# Walking a Nanobody Across the Face of a CooT Family Protein

The target is a CooT family nickel-binding protein from Chloroflexota; the chain shown may be only one domain of it.

Target sequence: MCQAKILLQRDGGREVWMEDVTHLRVEGDVIWLTRLFESPTTVQARILEADFLEHTVLLIPINNEDEVHG

The site lies mostly on strands, with loops at its edge. At its center are Trp32 and Pro40, flat and greasy. To one side sit His23, Thr34 and a charged pair, Arg25 and Glu27. Leu36 and Phe37 form a second oily patch on a loop, running into Glu38 and Ser39. Asp29, Val30, Thr42 and Gln44 line another edge.

The binder is a nanobody, a single antibody domain that usually grips with three loops: CDR1, CDR2 and CDR3. Its residues are numbered sequentially along the chain, not by an antibody scheme.

Starting design: QVQLVESGGGLVQAGGSLRLSCAASGYTSSIYSIGWFRQAPGKEREGVAAMFIDSGSPLYADSVKGRFTISRDKGKNTVYLQMDSLKPEDTATYYCAAWLRDSRRKAYIQWGQGTQVTVSS

Structure prediction before any mutation:
């Protein structure tokens, strides 16, 4: 099963936020992330990088100081 | 609201085939993904196959790959599970399930009532 790690860009560093992600869908500034047969998770972010060889996707949260989901 | 109605379950001998149907009605534009879960007595409910509505991309549990096929009726809200090469361990109640979007960028799961599949050896 091809599965991805989702990294978040924070304060000049990267952190692993989700593992085993099988589906990613972008809807405007909201990204939907789904593990196999699980409830999808959403985050307001942009894709900064996708590395298909390492199976990683790097997201940068859209700066909304009033709402941080995660 | 979305209603999910399963049909097509029954008793079949090992090696046989069945086709399950799930008719979705109501506010079906909220469906993010739809698919099938199953639960055998004394076991936890497990995912079997699912489809993302916008892309049509299918997913399968490893235990059913190559034997089960999820599909849909284009332009309509009916999803099918073709089950071939059935084994006694496939015996379970099969539930249609959908992840539904709501207005807060969350999703929740809606279940059908289930249809029994019994595979005899």
């Amino acid at each position: 099963m091809c599965q991805a790690k989702i990294l978040l860009q924070r304060d000049g560093g990267r952190e692993v936020w989700m593992e085993d992600v099988t589906h990613l869908r972008v809807e405007g500034d909201v990204i939907w992330l789904t593990r196999l047969f699980e409830s999808p998770t959403t985050v307001q972010a942009r894709i900064l990088e996708a590395d298909f060889l390492e199976h990683t996707v790097l997201l940068i949260p859209i700066n909304n100081e009033d709402e941080v989901h995660g | 609201q979305v209603q999910l109605v399963e049909s097509g379950g029954g008793l079949v001998q090992a090696g046989g085939s069945l086709r399950l149907s799930c008719a979705a009605s109501g506010y079906t534009s909220s469906i993010y993904s739809i698919g099938w879960f199953r639960q055998a007595p004394g076991k936890e409910r497990e995912g079997v196959a699912a489809m993302f509505i916008d892309s049509g991309s299918p997913l399968y549990a490893d235990s059913v790959k190559g034997r089960f096929t999820i599909s849909r009726d284009k332009g309509k809200n009916t999803v099918y599970l073709q089950m071939d090469s059935l084994k006694p361990e496939d015996t379970a109640t099969y539930y249609c399930a959908a992840w539904l979007r709501d207005s807060r960028r969350k999703a929740y799961i809606q279940w059908g009532q289930g249809t029994q599949v019994t595979v005899s050896s």

In the starting model, the binder's Tyr32 (CDR1) lay on the target's Trp32 and Pro40. From CDR2, Phe52 covered His23 and Thr34, Asp54 paired with Arg25, and Ala50 and Leu59 met Phe37 and Leu36. From CDR3, Trp99 covered Glu38, Ser39 and Pro40, Arg101 paired with Glu27, Arg105 reached Val30, Thr42 and Gln44, and Ala107 touched Pro40.

Every structure here is a computed model, and every change in binding is a prediction that nobody has tested at the bench. Each round altered the running best, which was replaced only when a variant beat it.

## Round 1: Ala50Ile and Leu59Ile

Both mutations were in CDR2. The binder's Ala50 touched the target's Phe37, and Leu59 touched Leu36.

Together they were predicted to be advantageous, and the double mutant became the running best. Both residues kept their old partners. The larger Ile50 probably offered Phe37 more greasy surface, but the pair was tested together, so the credit cannot be divided.

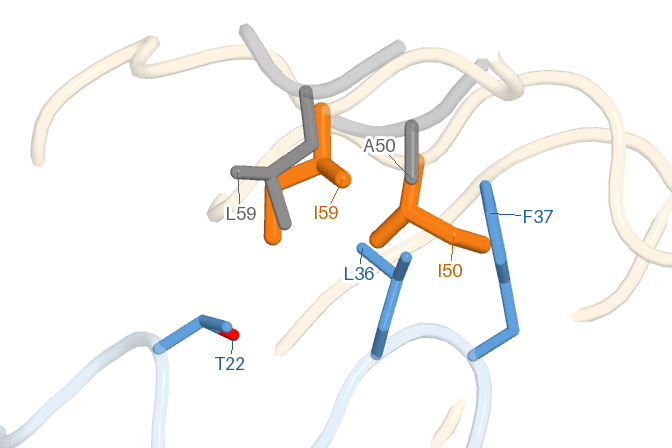
Ala50Ile and Leu59Ile near the target's Thr22, Leu36 and Phe37, with old side chains in gray, new ones in orange and target residues in blue. These views use one predicted model apiece and draw its polar contacts as dashes; only those that persist from model to model count as bonds in the text.

## Round 2: Tyr32Met

In CDR1, the binder's Tyr32 lay against the target's Arg25, Trp32 and Pro40. Methionine is also greasy, but flexible and without a ring.

Predicted affinity fell sharply, and the running best stayed in place. Met32 kept only Trp32, and Arg105 lost a salt bridge with Asp29. A likely reason is that a thin, flexible chain covers this surface less well than a flat ring.

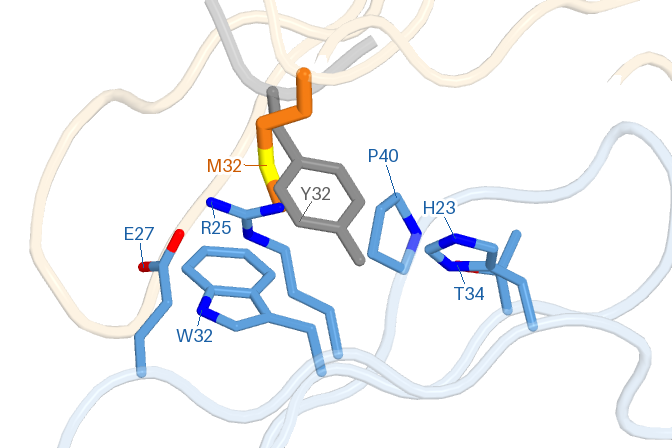
Tyr32Met beside the target's His23, Arg25, Glu27, Trp32, Thr34 and Pro40.

## Round 3: Ile59Tyr and Ala107His

The binder's Ile59 (CDR2) touched Leu36, while Ala107 (CDR3) was a small residue resting on Pro40. Both were exchanged for larger, ring-bearing residues.

The pair was far inferior by the score and was dropped. Tyr59 still met Leu36, and His107 even gained Trp32 and a hydrogen bond to the backbone of Pro40. Elsewhere, however, Arg105 lost its backbone hydrogen bond to Thr42. Added bulk may have disturbed the fit, though the round cannot say which mutation was responsible.

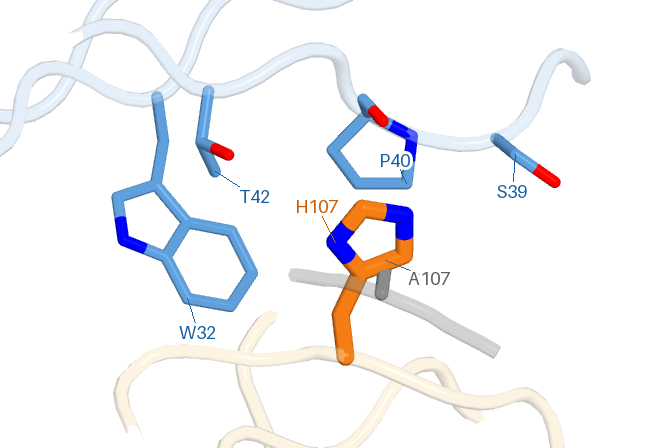
Ala107His beside the target's Trp32, Ser39, Pro40 and Thr42.

## Round 4: Phe52Asn

The binder's Phe52, in CDR2, covered the target's His23 and Thr34. Asparagine is smaller and polar.

This was predicted to be severely damaging, so the running best did not change. Asn52 made only marginal contact with His23 and none with Thr34; Tyr32 moved onto His23 without rescuing the design. The loss of a large greasy ring is the simplest explanation.

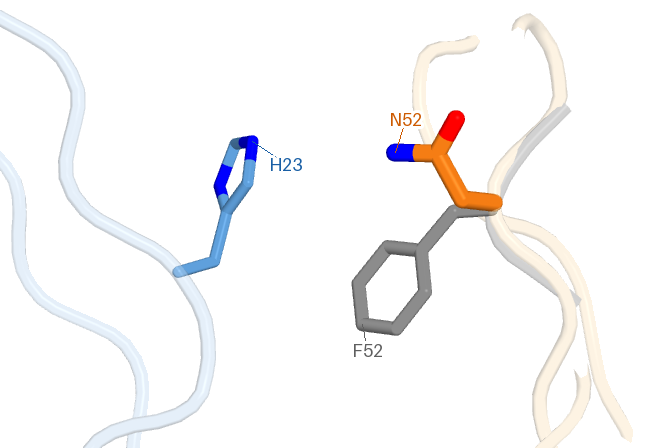
Phe52Asn near the target's His23, with the old binder laid onto the new pose.

## Round 5: Ile59His and Arg105Pro

Ile59 again touched Leu36. In CDR3, the binder's Arg105 formed a salt bridge with Asp29, lay on Val30 and made a backbone hydrogen bond to Thr42. Proline removed the charge.

The pair was predicted to be tolerated, with essentially no change, and was not carried forward. His59 reached Thr22 and His23 as well as Leu36. Pro105 gave up the salt bridge but held on to Val30 and the backbone bond to Thr42. Those surviving contacts, perhaps helped by His59, may have offset the lost charge pair.

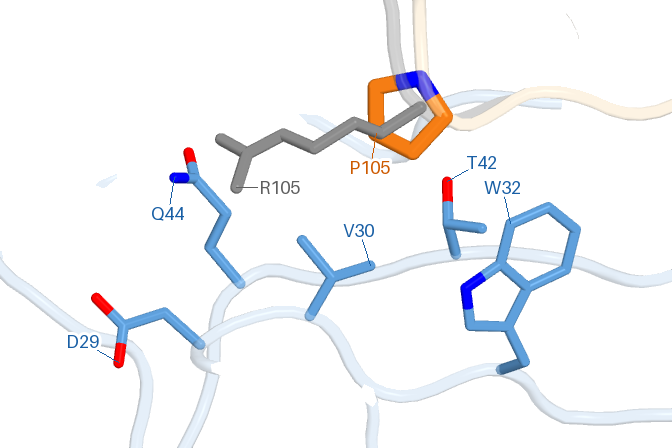
Arg105Pro beside the target's Asp29, Val30, Trp32, Thr42 and Gln44.

## Round 6: Tyr32Phe and Ile59Leu

Tyr32 lay on the target's Arg25, Trp32 and Pro40, and Ile59 on Leu36. Phenylalanine keeps tyrosine's ring but drops its hydroxyl; leucine restored the starting residue at 59.

By the score the pair was level with the running best, which was retained. Both new residues kept every direct partner of the old ones. It seems that the ring, more than the hydroxyl, matters at position 32.

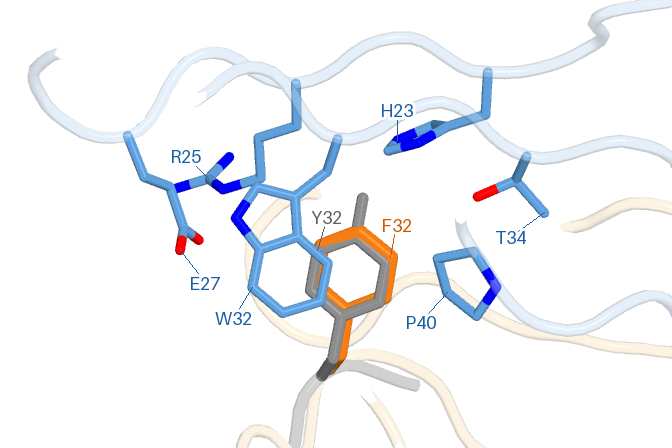
Tyr32Phe beside the target's His23, Arg25, Glu27, Trp32, Thr34 and Pro40.

## Round 7: Arg101Phe

The binder's Arg101, in CDR3, formed a salt bridge with Glu27 and lay on Trp32, although it also sat close to the like-charged Arg25. Phenylalanine trades charge for an aromatic ring.

The mutation was predicted to be very harmful and went no further. Phe101 kept Trp32 but could not pair with Glu27. New hydrogen bonds from Tyr32 to His23 and Thr34 did not compensate, which suggests that the charge pair carried real weight.

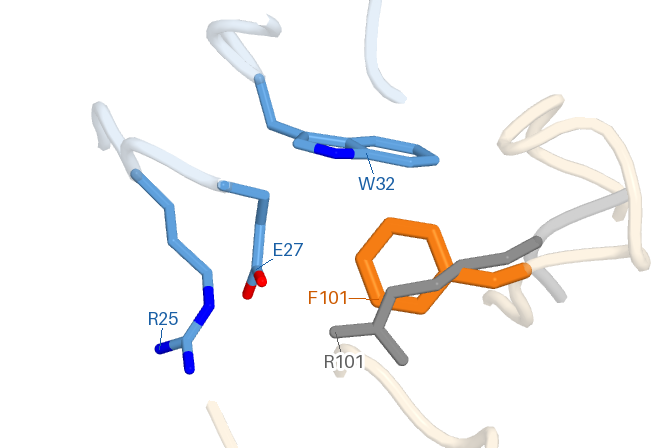
Arg101Phe beside the target's Arg25, Glu27 and Trp32.

## Round 8: Phe52Tyr and Arg101Asn

Phe52 covered His23 and Thr34, and Arg101 paired with Glu27. Tyrosine added a hydroxyl at 52, while asparagine removed the charge at 101.

Predicted affinity fell steeply, leaving the running best as it was. The whole binder shifted: Tyr52 now hydrogen-bonded to Thr22, Asn101 touched Arg25, and Tyr32 left Trp32 and Pro40. Losing the positive charge opposite Glu27 probably contributed, but the two effects cannot be separated.

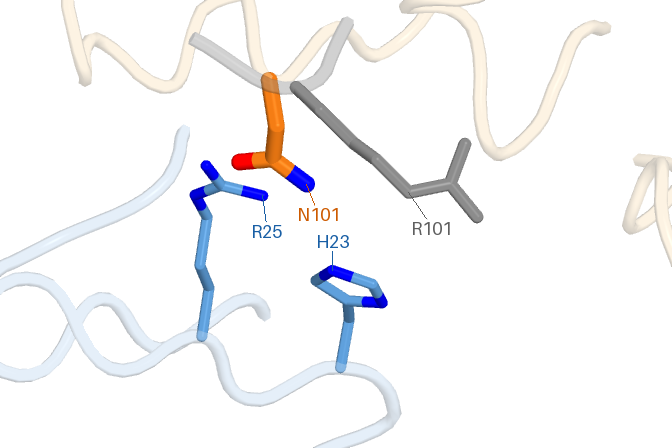
Arg101Asn near the target's His23 and Arg25, with the old binder laid onto the new pose.

## Round 9: Arg105Gly

Here Arg105, with its links to Asp29, Val30 and Thr42, became glycine, which has no side chain.

The variant was inferior by the score, plainly though not drastically, and was discarded. Gly105 made only faint contact with Trp32 and Thr42, and Trp99 lost its touch on Phe37. Without a side chain, little was left to hold Val30 or Asp29.

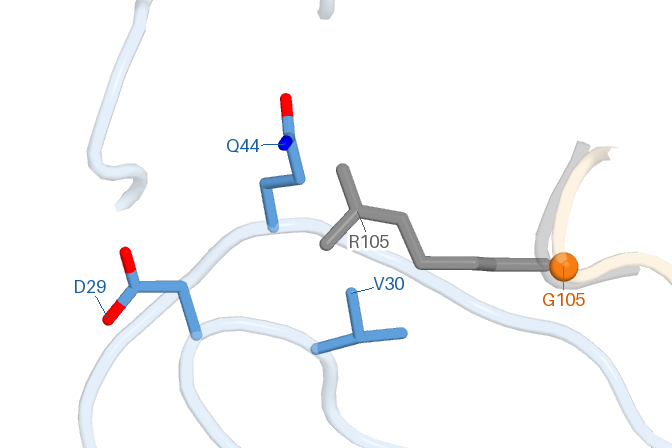
Arg105Gly beside the target's Asp29, Val30 and Gln44.

## Round 10: Ala107Val

The binder's Ala107 touched Pro40. Valine is slightly larger and equally greasy.

It was predicted to be damaging, to a moderate degree, and the running best stood. Val107 touched both Trp32 and Pro40, yet Tyr32 lost Arg25 and Arg105 lost its salt bridge with Asp29. The extra bulk may have cost more around it than it gained directly.

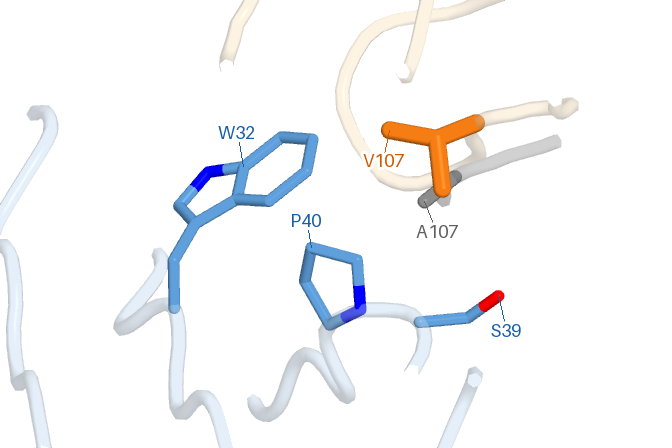
Ala107Val beside the target's Trp32, Ser39 and Pro40.

## Round 11: Tyr32Ser and Phe52Ile

Tyr32 covered Arg25, Trp32 and Pro40; Phe52 covered His23 and Thr34. Both rings were removed at once, one for a small polar residue and the other for a branched greasy one.

The pair was predicted to be severely harmful and was rejected. The model could not place this variant reliably, so no new contacts can be read. Loss of aromatic surface is a reasonable suspect, with the blame unassigned.

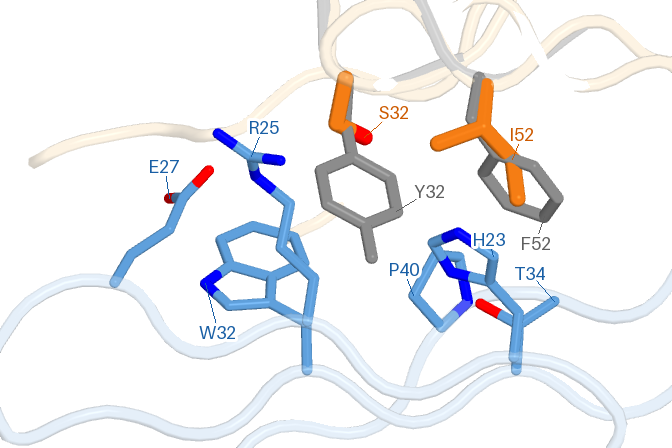
Tyr32Ser and Phe52Ile, laid onto the earlier design's pose, near the target's His23, Arg25, Glu27, Trp32, Thr34 and Pro40.

## Round 12: Ile59Glu

Ile59, in CDR2, touched only Leu36. Glutamate swapped a greasy side chain for a charged one.

The mutation was superior by the score and became the new running best. Glu59 still lay on Leu36 and added a hydrogen bond to Thr22. In CDR3, Arg104 took over the salt bridge with Asp29 as Arg105 turned to Gln44. The added polar contact with Thr22 probably helped.

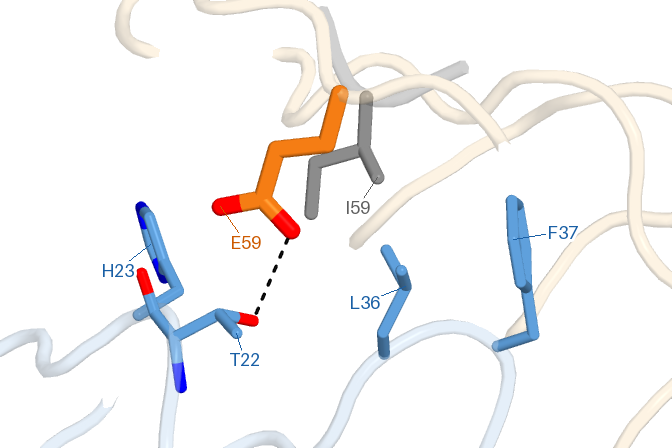
Ile59Glu beside the target's Thr22, His23, Leu36 and Phe37.

## Round 13: Tyr32Asn and Ile50Ala

In the new running best, the binder's Tyr32 lay on Trp32 and Pro40, and Ile50 on Phe37. Asparagine brought a small polar group to 32; alanine restored the starting residue at 50.

Predicted affinity collapsed, and the variant was abandoned. It had no dependable modeled position. Removing the ring at 32 fits the result, but the loss of bulk at 50 may also have played a part.

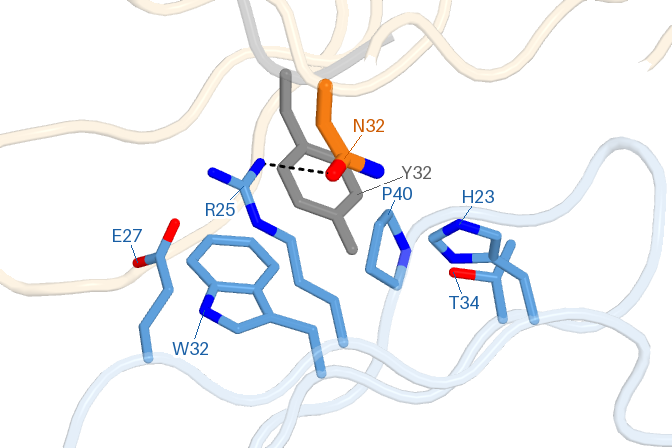
Tyr32Asn beside the target's His23, Arg25, Glu27, Trp32, Thr34 and Pro40.

## Round 14: Trp99Asp and Ala107Trp

The binder's Trp99, in CDR3, spread over Phe37, Glu38, Ser39 and Pro40 and hydrogen-bonded to Ser39. Ala107 touched Trp32. The first became small and acidic, the second very large.

Together they were predicted to be highly damaging, and the running best remained. The binder could not be placed with confidence. Aspartate loses the broad greasy surface and brings a negative charge near Glu38, though Trp107 may share the blame.

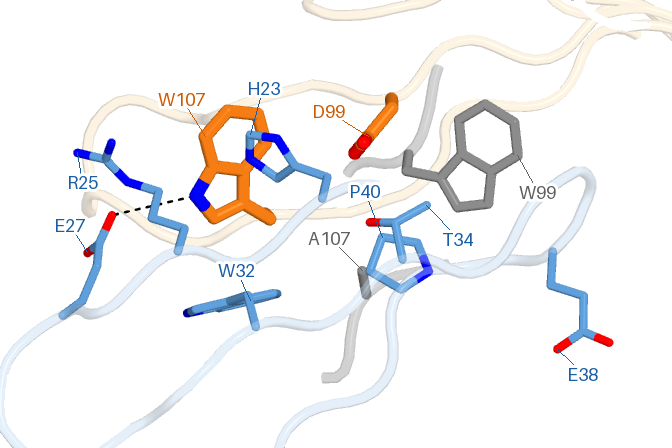
Trp99Asp and Ala107Trp near the target's His23, Arg25, Glu27, Trp32, Thr34, Glu38 and Pro40.

## Round 15: Ile50Lys and Trp99Ser

Ile50 touched Phe37, and Trp99 covered Phe37 through Pro40. Lysine put a charge at 50, and serine a small polar group at 99.

The double mutant was far inferior by the score and was not kept. Again, no trustworthy contacts emerged. Both changes removed greasy surface facing Phe37, a plausible cause that the pairing leaves undivided.

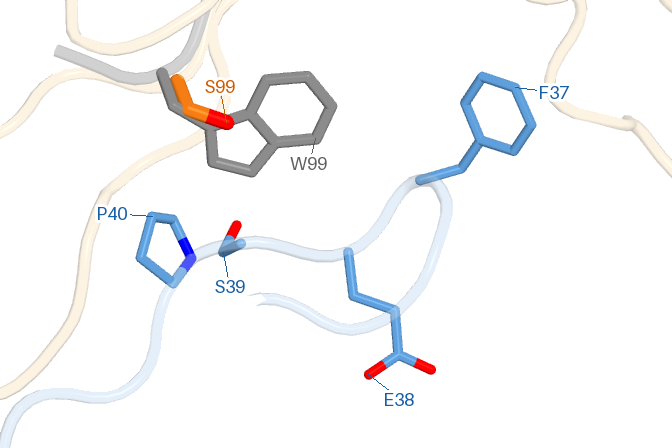
Trp99Ser beside the target's Phe37, Glu38, Ser39 and Pro40.

## Round 16: Tyr32Arg

Tyr32 lay on Trp32 and Pro40. Arginine is long and positively charged.

It was predicted to be profoundly harmful, so the running best held. The variant's placement was too uncertain to interpret. Arginine has no aromatic ring, and its charge would sit near the target's Arg25.

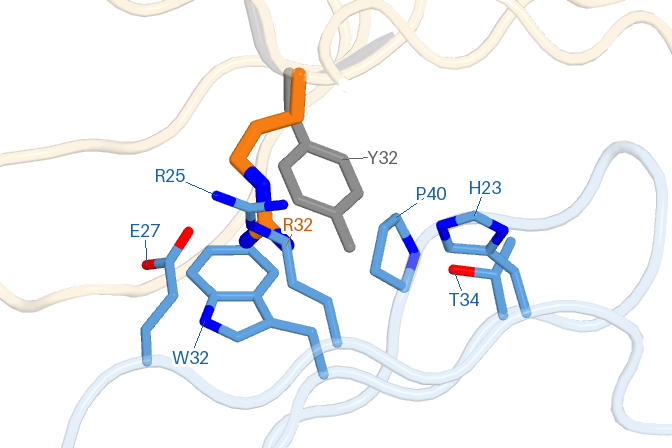
Tyr32Arg beside the target's His23, Arg25, Glu27, Trp32, Thr34 and Pro40.

## Round 17: Arg101Pro

Arg101 still held its salt bridge with Glu27, close to Arg25. Proline is uncharged and rigid.

Predicted affinity dropped by a large margin, and the mutation was left behind. Pro101 touched Trp32, and Tyr32 gained hydrogen bonds to His23 and Thr34, but the salt bridges to both Glu27 and Asp29 were gone. Loss of positive charge again offers the simplest reading.

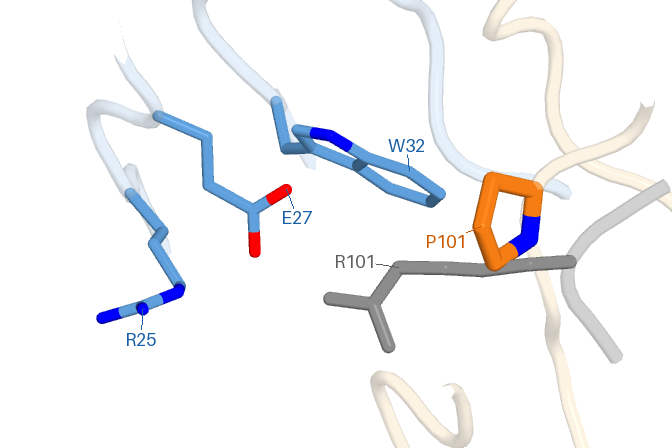
Arg101Pro beside the target's Arg25, Glu27 and Trp32.

## Round 18: Ala107Gly

Ala107 touched Trp32. Glycine removed its only side-chain carbon.

This was predicted to be damaging, clearly but not extremely, and the running best was unchanged. Gly107 barely met Trp32 and Pro40, while Arg104 lost Asp29 and Arg105 lost Gln44. Even a methyl group seems to matter here.

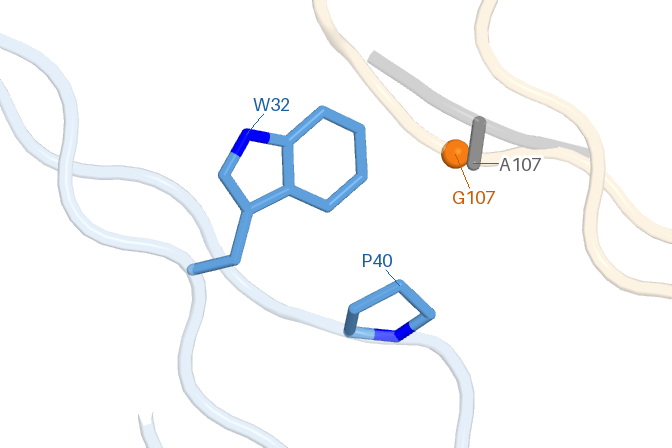
Ala107Gly beside the target's Trp32 and Pro40.

## The final design

The overall best was the design from Round 12, which differs from the start by Ala50Ile and Leu59Glu. It was predicted to be far superior to the starting design, with moderate confidence in its modeled interface.

Final design: QVQLVESGGGLVQAGGSLRLSCAASGYTSSIYSIGWFRQAPGKEREGVAIMFIDSGSPEYADSVKGRFTISRDKGKNTVYLQMDSLKPEDTATYYCAAWLRDSRRKAYIQWGQGTQVTVSS

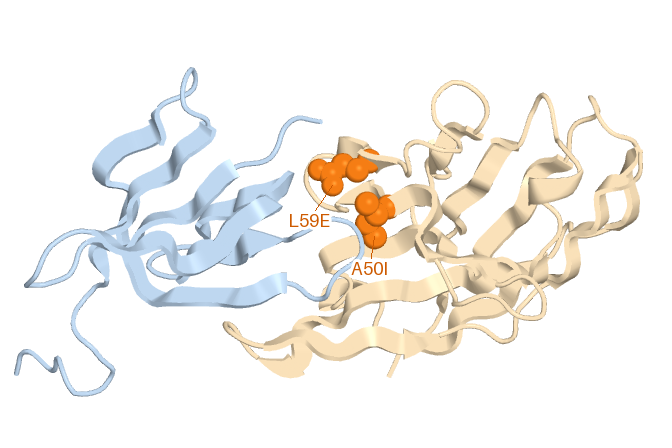
The whole final complex, with the target in pale blue, the binder in pale orange and the side chains that differ from the start as orange spheres.

## What this target wants from a binder

The predictions favor a flat aromatic residue at binder position 32, over the target's Trp32 and Pro40. Tyrosine served well and phenylalanine was tolerated alongside Ile59Leu; methionine and arginine failed alone, and serine and asparagine failed in pairs. Position 52 favors phenylalanine against His23 and Thr34. Asparagine failed there by itself, while tyrosine and isoleucine were tested only with other mutations.

Position 101 wants arginine opposite Glu27: every replacement lost that salt bridge and scored far worse, though asparagine came with a second change. Position 99 appears to want tryptophan across Phe37 to Pro40, but both replacements came in pairs. Isoleucine at 50 suits Phe37, with the same caution.

Position 59 is more forgiving. Glutamate did best, keeping Leu36 and gaining Thr22, while the poor result with tyrosine was tied to Ala107His. Position 107 favors alanine: glycine and valine each scored worse alone, so both trimming and adding bulk look risky. At 105, arginine is a sound choice and glycine a poor one; proline was tolerated only in company with His59.

Overall, the predictions favor broad aromatic cover at the center, positive charge facing Glu27, and a polar group that can reach Thr22 from the edge. They advise against small or polar replacements for the central rings.